# Design review: a minibinder for bacterial spermidine synthase

The starting design was an 82-residue, three-helix minibinder modelled against a bacterial spermidine synthase.

Target sequence: MNERKPDADPGVAAGSRRTSFESYMRFLAEAPRDGTPVVLETETALSLHFDVLATQSFMSRRDPDRLVLGYTRTMMGFLLLHPSPARISVIGLGGGSLVKYCYRHLPATRVVAVEIDPAVIALRERFRIPPDDVRLQVVCADGAEYVRGREARPEVILVDGFLADGMPLQLGSAGFYAACHARLADDGMLVANFLASDRGMPHYLGAVRAVFGASMSVARAEDSCNYTLFAWKGPPRLPSLQTLLARARALEAVHALKLTPTARRMKRGEAVAADPDAWHALARPRDTL

Starting design: MTEINPKMTKEGALDMADPNNPEDKKAFKEFEKEYDEFEKEFNEEFDEFVKEYGLEGNKELKKALYAFLFSQLFLEHLAEKD

Folding the sequences together gives this model.
Amino acid sequence: MNERKPDADPGVAAGSRRTSFESYMRFLAEAPRDGTPVVLETETALSLHFDVLATQSFMSRRDPDRLVLGYTRTMMGFLLLHPSPARISVIGLGGGSLVKYCYRHLPATRVVAVEIDPAVIALRERFRIPPDDVRLQVVCADGAEYVRGREARPEVILVDGFLADGMPLQLGSAGFYAACHARLADDGMLVANFLASDRGMPHYLGAVRAVFGASMSVARAEDSCNYTLFAWKGPPRLPSLQTLLARARALEAVHALKLTPTARRMKRGEAVAADPDAWHALARPRDTL
Amino acid sequence: MTEINPKMTKEGALDMADPNNPEDKKAFKEFEKEYDEFEKEFNEEFDEFVKEYGLEGNKELKKALYAFLFSQLFLEHLAEKD
Repeated sequence: MNERKPDADPGVAAGSRRTSFESYMRFLAEAPRDGTPVVLETETALSLHFDVLATQSFMSRRDPDRLVLGYTRTMMGFLLLHPSPARISVIGLGGGSLVKYCYRHLPATRVVAVEIDPAVIALRERFRIPPDDVRLQVVCADGAEYVRGREARPEVILVDGFLADGMPLQLGSAGFYAACHARLADDGMLVANFLASDRGMPHYLGAVRAVFGASMSVARAEDSCNYTLFAWKGPPRLPSLQTLLARARALEAVHALKLTPTARRMKRGEAVAADPDAWHALARPRDTL
Repeated sequence: MTEINPKMTKEGALDMADPNNPEDKKAFKEFEKEYDEFEKEFNEEFDEFVKEYGLEGNKELKKALYAFLFSQLFLEHLAEKD
């Protein structure tokens, strides 16, 4: 019988992940299971979880504004249509990765972040989200109610709103997408994050199509189990791939983002959005391992 | 929010590469090598951990631990890269 406690070897080099395994095991044993936001803190990172099976946010302590989770980099694909938006609304704050990136790297942009859970907002300083100023407001509200407001009209709405049990129903309805469309500037666009495991995907895409028509694209997100929806007001076609690639290269000169793959994925995603009969096959089961 | 799946993470990186672009091919091969080296080291250490803690017989717990530990440690690895 092997009952010996493992030795602790703090500070030992690569190949001694056993100490980290023990730390993560302790986190798993002690974390609440009721959907309360939980922060896992290490020497190098902070991560936010509502459930141990999913990562809400991940922040590098050395580079807090870096977009570590790949889906957040794909969502920045809006830059190919709006490289300098005057206003962005972000629905779902989490650990603030999208908000911090936009605030730091789009200095002419005003950002409104909408978060329904005050416990998530209370983590603001831990995730190094800047305090409110003339360019940033964090609002405690339901995102579905926020988009029905009559305030300024953003060029971009980013949707990354999740609870412990997944995307809330009010963020996947035709009514929500219609309100987003009405709220957007005349040339504005919606960018939404979907989990690849969400079997509701055909329903959400159908609701988007009912509102935005053919002006939509569905892209597999970078390095993660997500799909990114892009939907825009205007002609039912993105610029040519050649134009998008030229824009991506220009943006890569000023952003630490690799945007040429996103340009290709967005252009390819028009065909995905145009084929509703294939949407049921987008969802991937949660069978891990 | 994302759900971490090691196989889908590697698939996602492959989907980013244009097979006709030499720079994309090189970048993917470098990522694949890094991922495979990390996975090999992780798997060896995870197997030792499972054995030391007597977890071999609990298949469901093993799967959950693997997915969680792999994802957290791989994200830390990526976050430390320049």

The binder's N-terminal loop hydrogen bonded to target residues including Thr55, Asp160 and Asn193, while helix 1 formed salt bridges with target Arg220 and Arg284. Helices 2 and 3 enclosed the target helix bearing Phe21, Tyr24 and Met25, and the end of helix 3 reached target Arg62 and Arg66.

All structures and effects described here are computed predictions, plausible but untested by experiment. Each candidate was compared with the parent, the best design up to that point, and mutations always refer to the binder.

## 1. Phe68Trp

Phe68Trp, in helix 3, scored level with the parent and was not kept. The phenylalanine lay among target Tyr24, Phe27, Leu28, His49 and Val52. Tryptophan retained most of these neighbours, giving up His49 but adding a hydrogen bond to the Val52 backbone. This largely hydrophobic patch appeared to accept either aromatic ring.

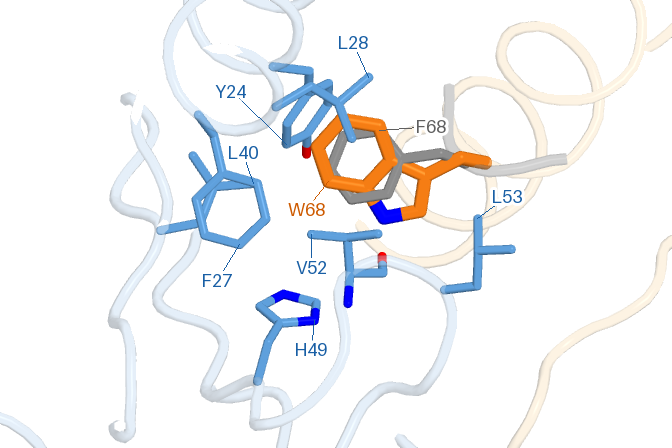
Phe68Trp, with the old side chain in gray, the new one in orange, and target residues including Tyr24, Phe27, His49 and Val52 in blue. Dashes in these pictures mark polar contacts in a single prediction; only those that persist from model to model count as bonds in the text.

## 2. Leu69Gly

Leu69Gly, in helix 3, was predicted to strengthen binding, and this candidate became the parent. Leucine had rested against target Phe21 and Tyr24, whereas glycine only grazed Tyr24. Elsewhere, binder Phe49 and Tyr53 gained packing against target Glu22, and binder Leu61 reached target Met25, although other contacts lapsed, including the salt bridge from binder Glu41 to target Arg17.

Glycine usually costs a helix stability and buries little surface. Removing the leucine may have compensated by letting the surrounding residues settle more comfortably around the target helix.

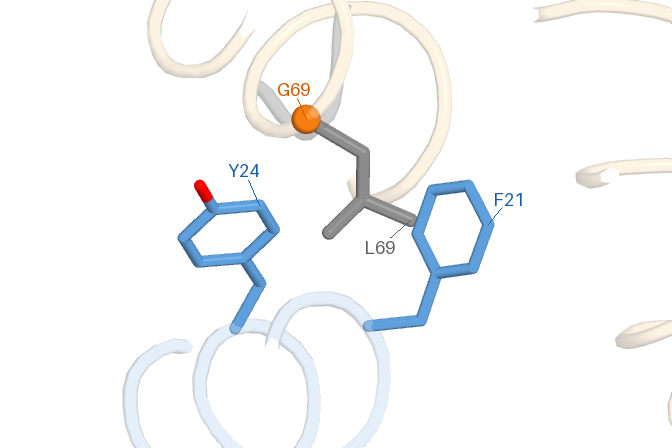
Leu69Gly beside target Phe21 and Tyr24.

## 3. Gln72Tyr

The predicted effect of Gln72Tyr, further along helix 3, was negative, so glutamine stayed. It had touched target Tyr24 and Leu40 and hydrogen bonded to Ser47. Tyrosine preserved the Leu40 and Ser47 interactions and added target Thr42 and Phe58, but lost Tyr24. The backbone hydrogen bond from binder Leu78 to target Arg66 also disappeared. Despite its wider reach, the rigid ring may have been too bulky for this space between the target's helix and strands.

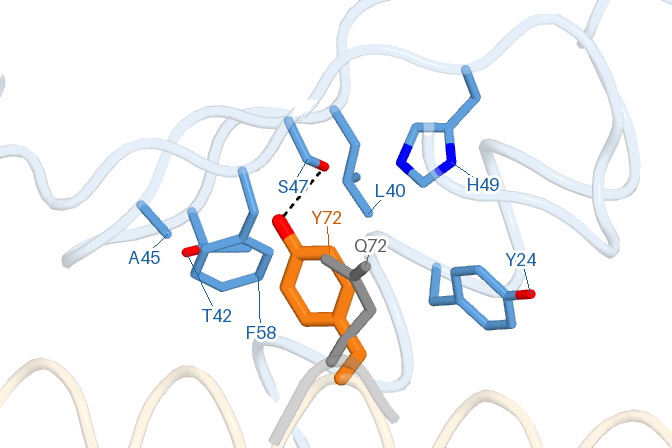
Gln72Tyr among target Tyr24, Leu40, Thr42, Ser47 and Phe58.

## 4. Glu52Tyr

Glu52Tyr, in helix 2, left predicted binding about the same, and the parent stood. The glutamate's salt bridge with target Arg18 gave way to tyrosine packing against that arginine. Aromatic rings can interact favorably with arginine, so one useful contact plausibly replaced another.

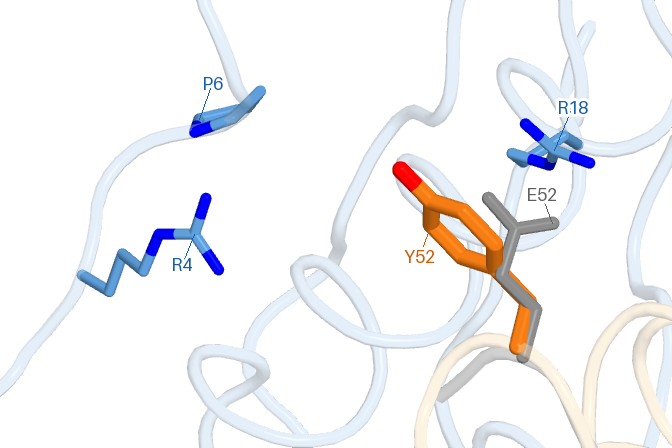
Glu52Tyr with target Arg4, Pro6 and Arg18.

## 5. Ala64Val

With Ala64Val in helix 3, the candidate scored neither above nor below the parent and was set aside. Valine made fuller contact with target Leu28, which alanine had only brushed, but binder Leu61 lost target Met25. These hydrophobic changes may have cancelled out.

The bond from binder Leu78 to target Arg66 was lost here too, as in candidates 3 and 4. Its loss alone was therefore unlikely to explain the penalty for Gln72Tyr.

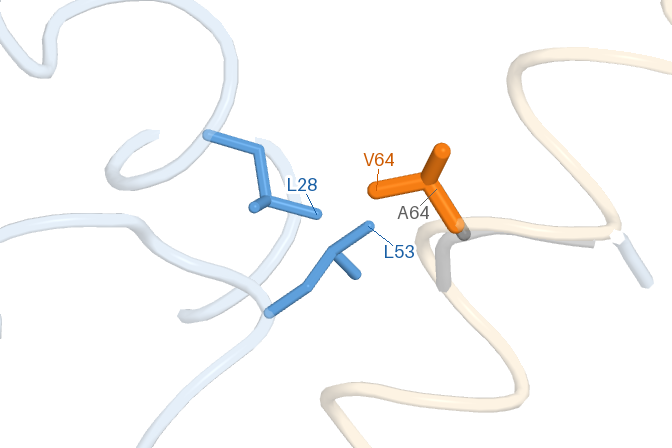
Ala64Val near target Leu28 and Leu53.

## 6. Asp82Tyr

Asp82Tyr, at the C-terminus, had a neutral predicted effect and was not carried forward. Aspartate had formed a salt bridge with target Arg66, while tyrosine made only glancing contact with target Arg62 and Arg66. An ion pair at a chain end may contribute little, since such positions tend to be mobile and well solvated.

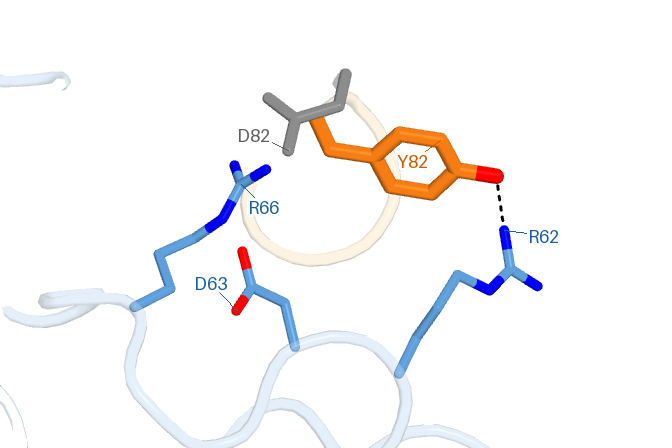
Asp82Tyr alongside target Arg62, Asp63 and Arg66.

## 7. Met1Ala

At the N-terminus, Met1Ala scored on a par with the parent, and methionine was retained. Alanine lost contact with target Phe50 and Ala54 but still touched Gln56 and Phe162. Its backbone kept the hydrogen bonds to target Tyr71, Asp160, Asn193 and Asn226. This suggested that placement of the main chain mattered more here than side-chain length.

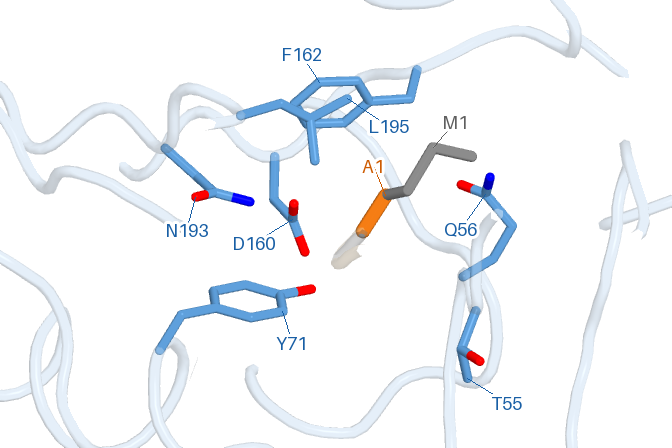
Met1Ala surrounded by target Gln56, Tyr71, Asp160, Phe162 and Asn193.

## 8. Thr9Phe

Thr9Phe, in helix 1, scored above the parent and was carried forward with Leu69Gly. Threonine had touched target Asp223, yet phenylalanine found no lasting partner on the target. Along the same helix, binder Asp15 gained a salt bridge with target Arg220, and binder Met16 reached target Lys258. Contacts from binder Met8 and Gly12 to target Arg284 and Arg265, respectively, were lost.

The ring's own contacts did not explain the gain. It may have acted indirectly, by changing how helix 1 sat.

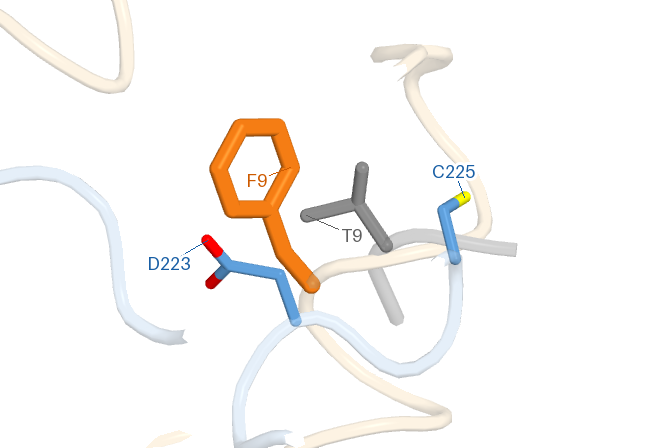
Thr9Phe with target Asp223 and Cys225.

## 9. Asp82Lys

Reversing the last residue's charge with Asp82Lys made no appreciable difference to predicted binding, so the parent remained. In this parent, aspartate formed salt bridges with target Arg62 and Arg66, while lysine held no consistent contact, as expected for a positive side chain near arginines. Together with Asp82Tyr, this implied that the salt bridges at this position were dispensable.

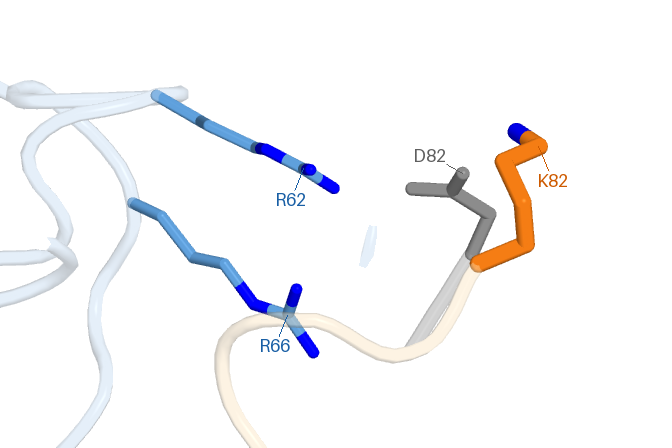
Asp82Lys with target Arg62 and Arg66.

## 10. Ile4Leu/Gln72Asn

Ile4Leu/Gln72Asn, which changed the N-terminal loop and helix 3, roughly matched the parent, and neither mutation was kept. Position 4 exchanged packing against target Thr55 for a main-chain hydrogen bond with target Leu53. At position 72, the shorter asparagine still touched target Tyr24 and Phe58 but lost the hydrogen bond to Ser47. A smaller amide seemed easier to accommodate there than tyrosine, although the paired mutations could have masked each other's effects.

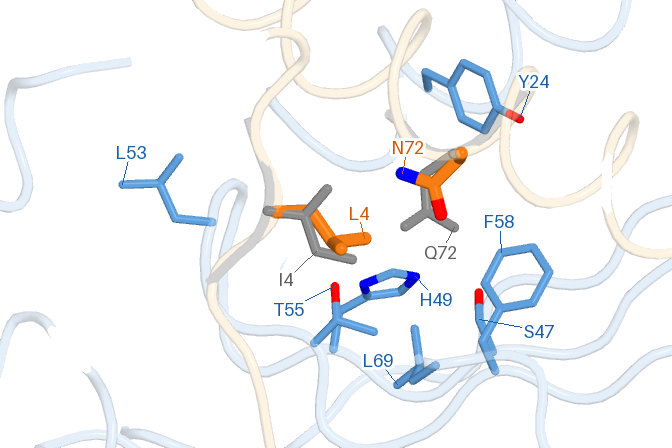
Ile4Leu/Gln72Asn with target Tyr24, Ser47, Leu53, Thr55 and Phe58.

## 11. Met8Asp/Lys63Leu

Met8Asp/Lys63Leu, in helices 1 and 3, was predicted to stabilize the complex, and both mutations joined the parent. Methionine had lain against target Asp223 and Cys225, whereas aspartate only skirted target Ser224, Cys225 and Arg284. Lysine had touched target Leu289 and hydrogen bonded to its backbone, while leucine scarcely reached it.

Although both positions lost direct contact, binder Ile4 now met target Asp223 and Cys225, and binder Glu3 gained target Ala54. Removing the methionine may have made room for the N-terminal loop, but neither mutation was tested alone, so the credit belonged to the pair.

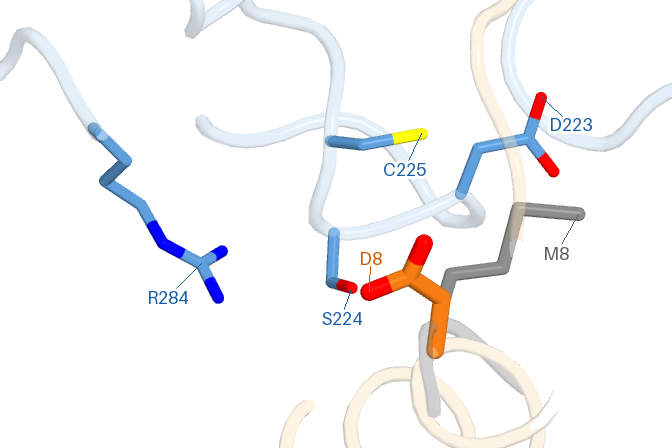
Met8Asp near target Asp223, Ser224, Cys225 and Arg284.

## 12. Lys40Glu

The predicted effect of Lys40Glu, in helix 2, was negligible, and it was not adopted. Neither lysine nor glutamate engaged the target in a sustained way, which probably explained why the charge reversal was tolerated.

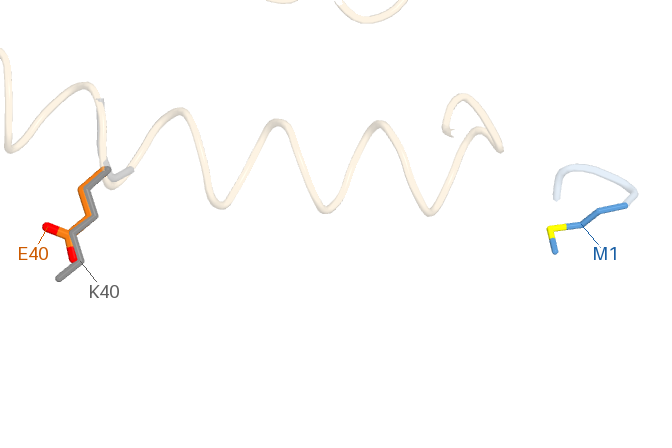
Lys40Glu with the target's Met1.

## 13. Ala79Glu

Ala79Glu, near the end of helix 3, was predicted to weaken binding and was dropped. Alanine had sat against target Val68, with a backbone hydrogen bond to target Arg66. Glutamate kept Val68, added contact with target Ser60 and a salt bridge to Arg66, and made its backbone bond with target Arg62 instead.

Meanwhile, binder Glu80 lost its salt bridge with target Arg62, as did binder Asp24 with target Arg264. Fitting in the longer, charged side chain apparently cost more than the new ion pair returned.

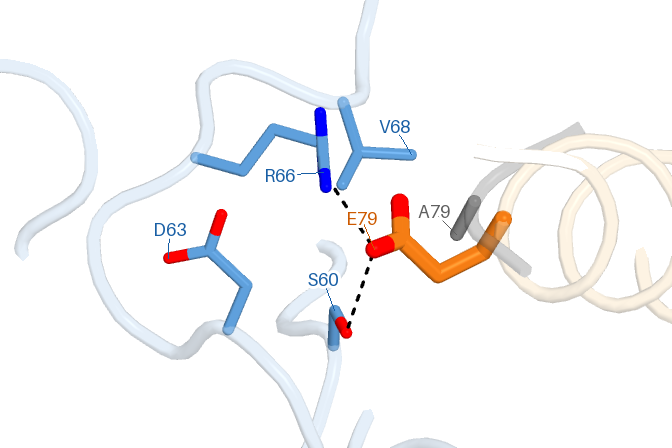
Ala79Glu among target Ser60, Asp63, Arg66 and Val68.

## 14. Glu52Gln

Glu52Gln, in helix 2, scored about even with the parent, which was retained. The salt bridge to target Arg18 became a hydrogen bond from the neutral amide. As with Glu52Tyr, contact with the arginine survived, and a negative charge did not appear necessary.

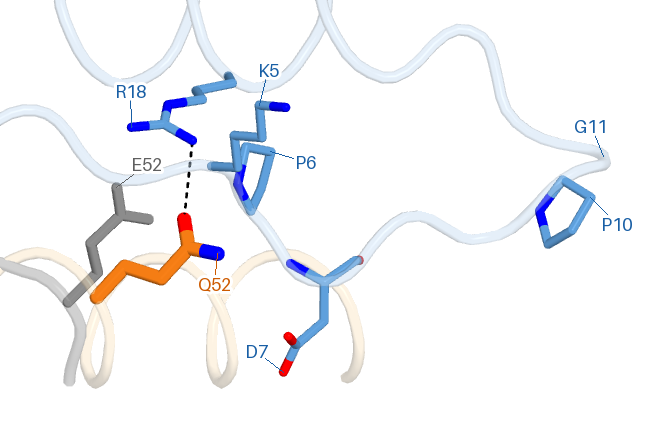
Glu52Gln with target residues including Pro6, Asp7 and Arg18.

## The best design and what the target favors

The best design was candidate 11, which carried Met8Asp/Thr9Phe/Lys63Leu/Leu69Gly. It scored far above the starting design, and its interface was predicted with confidence.

Final design: MTEINPKDFKEGALDMADPNNPEDKKAFKEFEKEYDEFEKEFNEEFDEFVKEYGLEGNKELKLALYAFGFSQLFLEHLAEKD

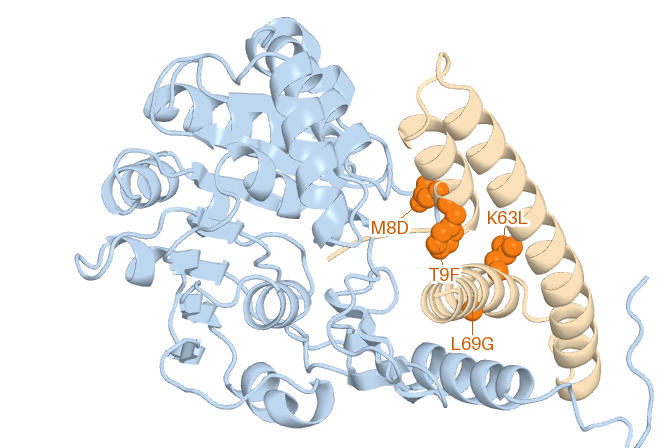
The whole final complex, with the target in pale blue, the binder in pale orange, and side chains that differ from the start as orange spheres.

The modelled interface rested on a hydrophobic face, with binder Phe42, Phe46, Phe49, Leu61, Leu65, Phe68 and Leu73 covering target Phe21, Tyr24, Met25 and Leu28. Of these binder positions only 68 was varied, and it accepted either aromatic residue. The backbone of binder residues 1 and 2 provided another anchor. Acidic binder residues Glu3, Glu11, Asp15, Asp24, Glu45 and Glu80 paired with target arginines, though their individual contributions were not tested.

The predictions favor keeping that framework and giving it room: glycine over leucine at binder position 69, an amide such as glutamine at 72, and alanine at 79. They also favor phenylalanine at 9, and aspartate at 8 together with leucine at 63, although these made little direct contact. Positions 1, 40, 52, 64 and 82 tolerated the substitutions tried. The predictions argue against a bulky tyrosine at 72 or a glutamate at 79, where added local contacts came with weaker predicted binding.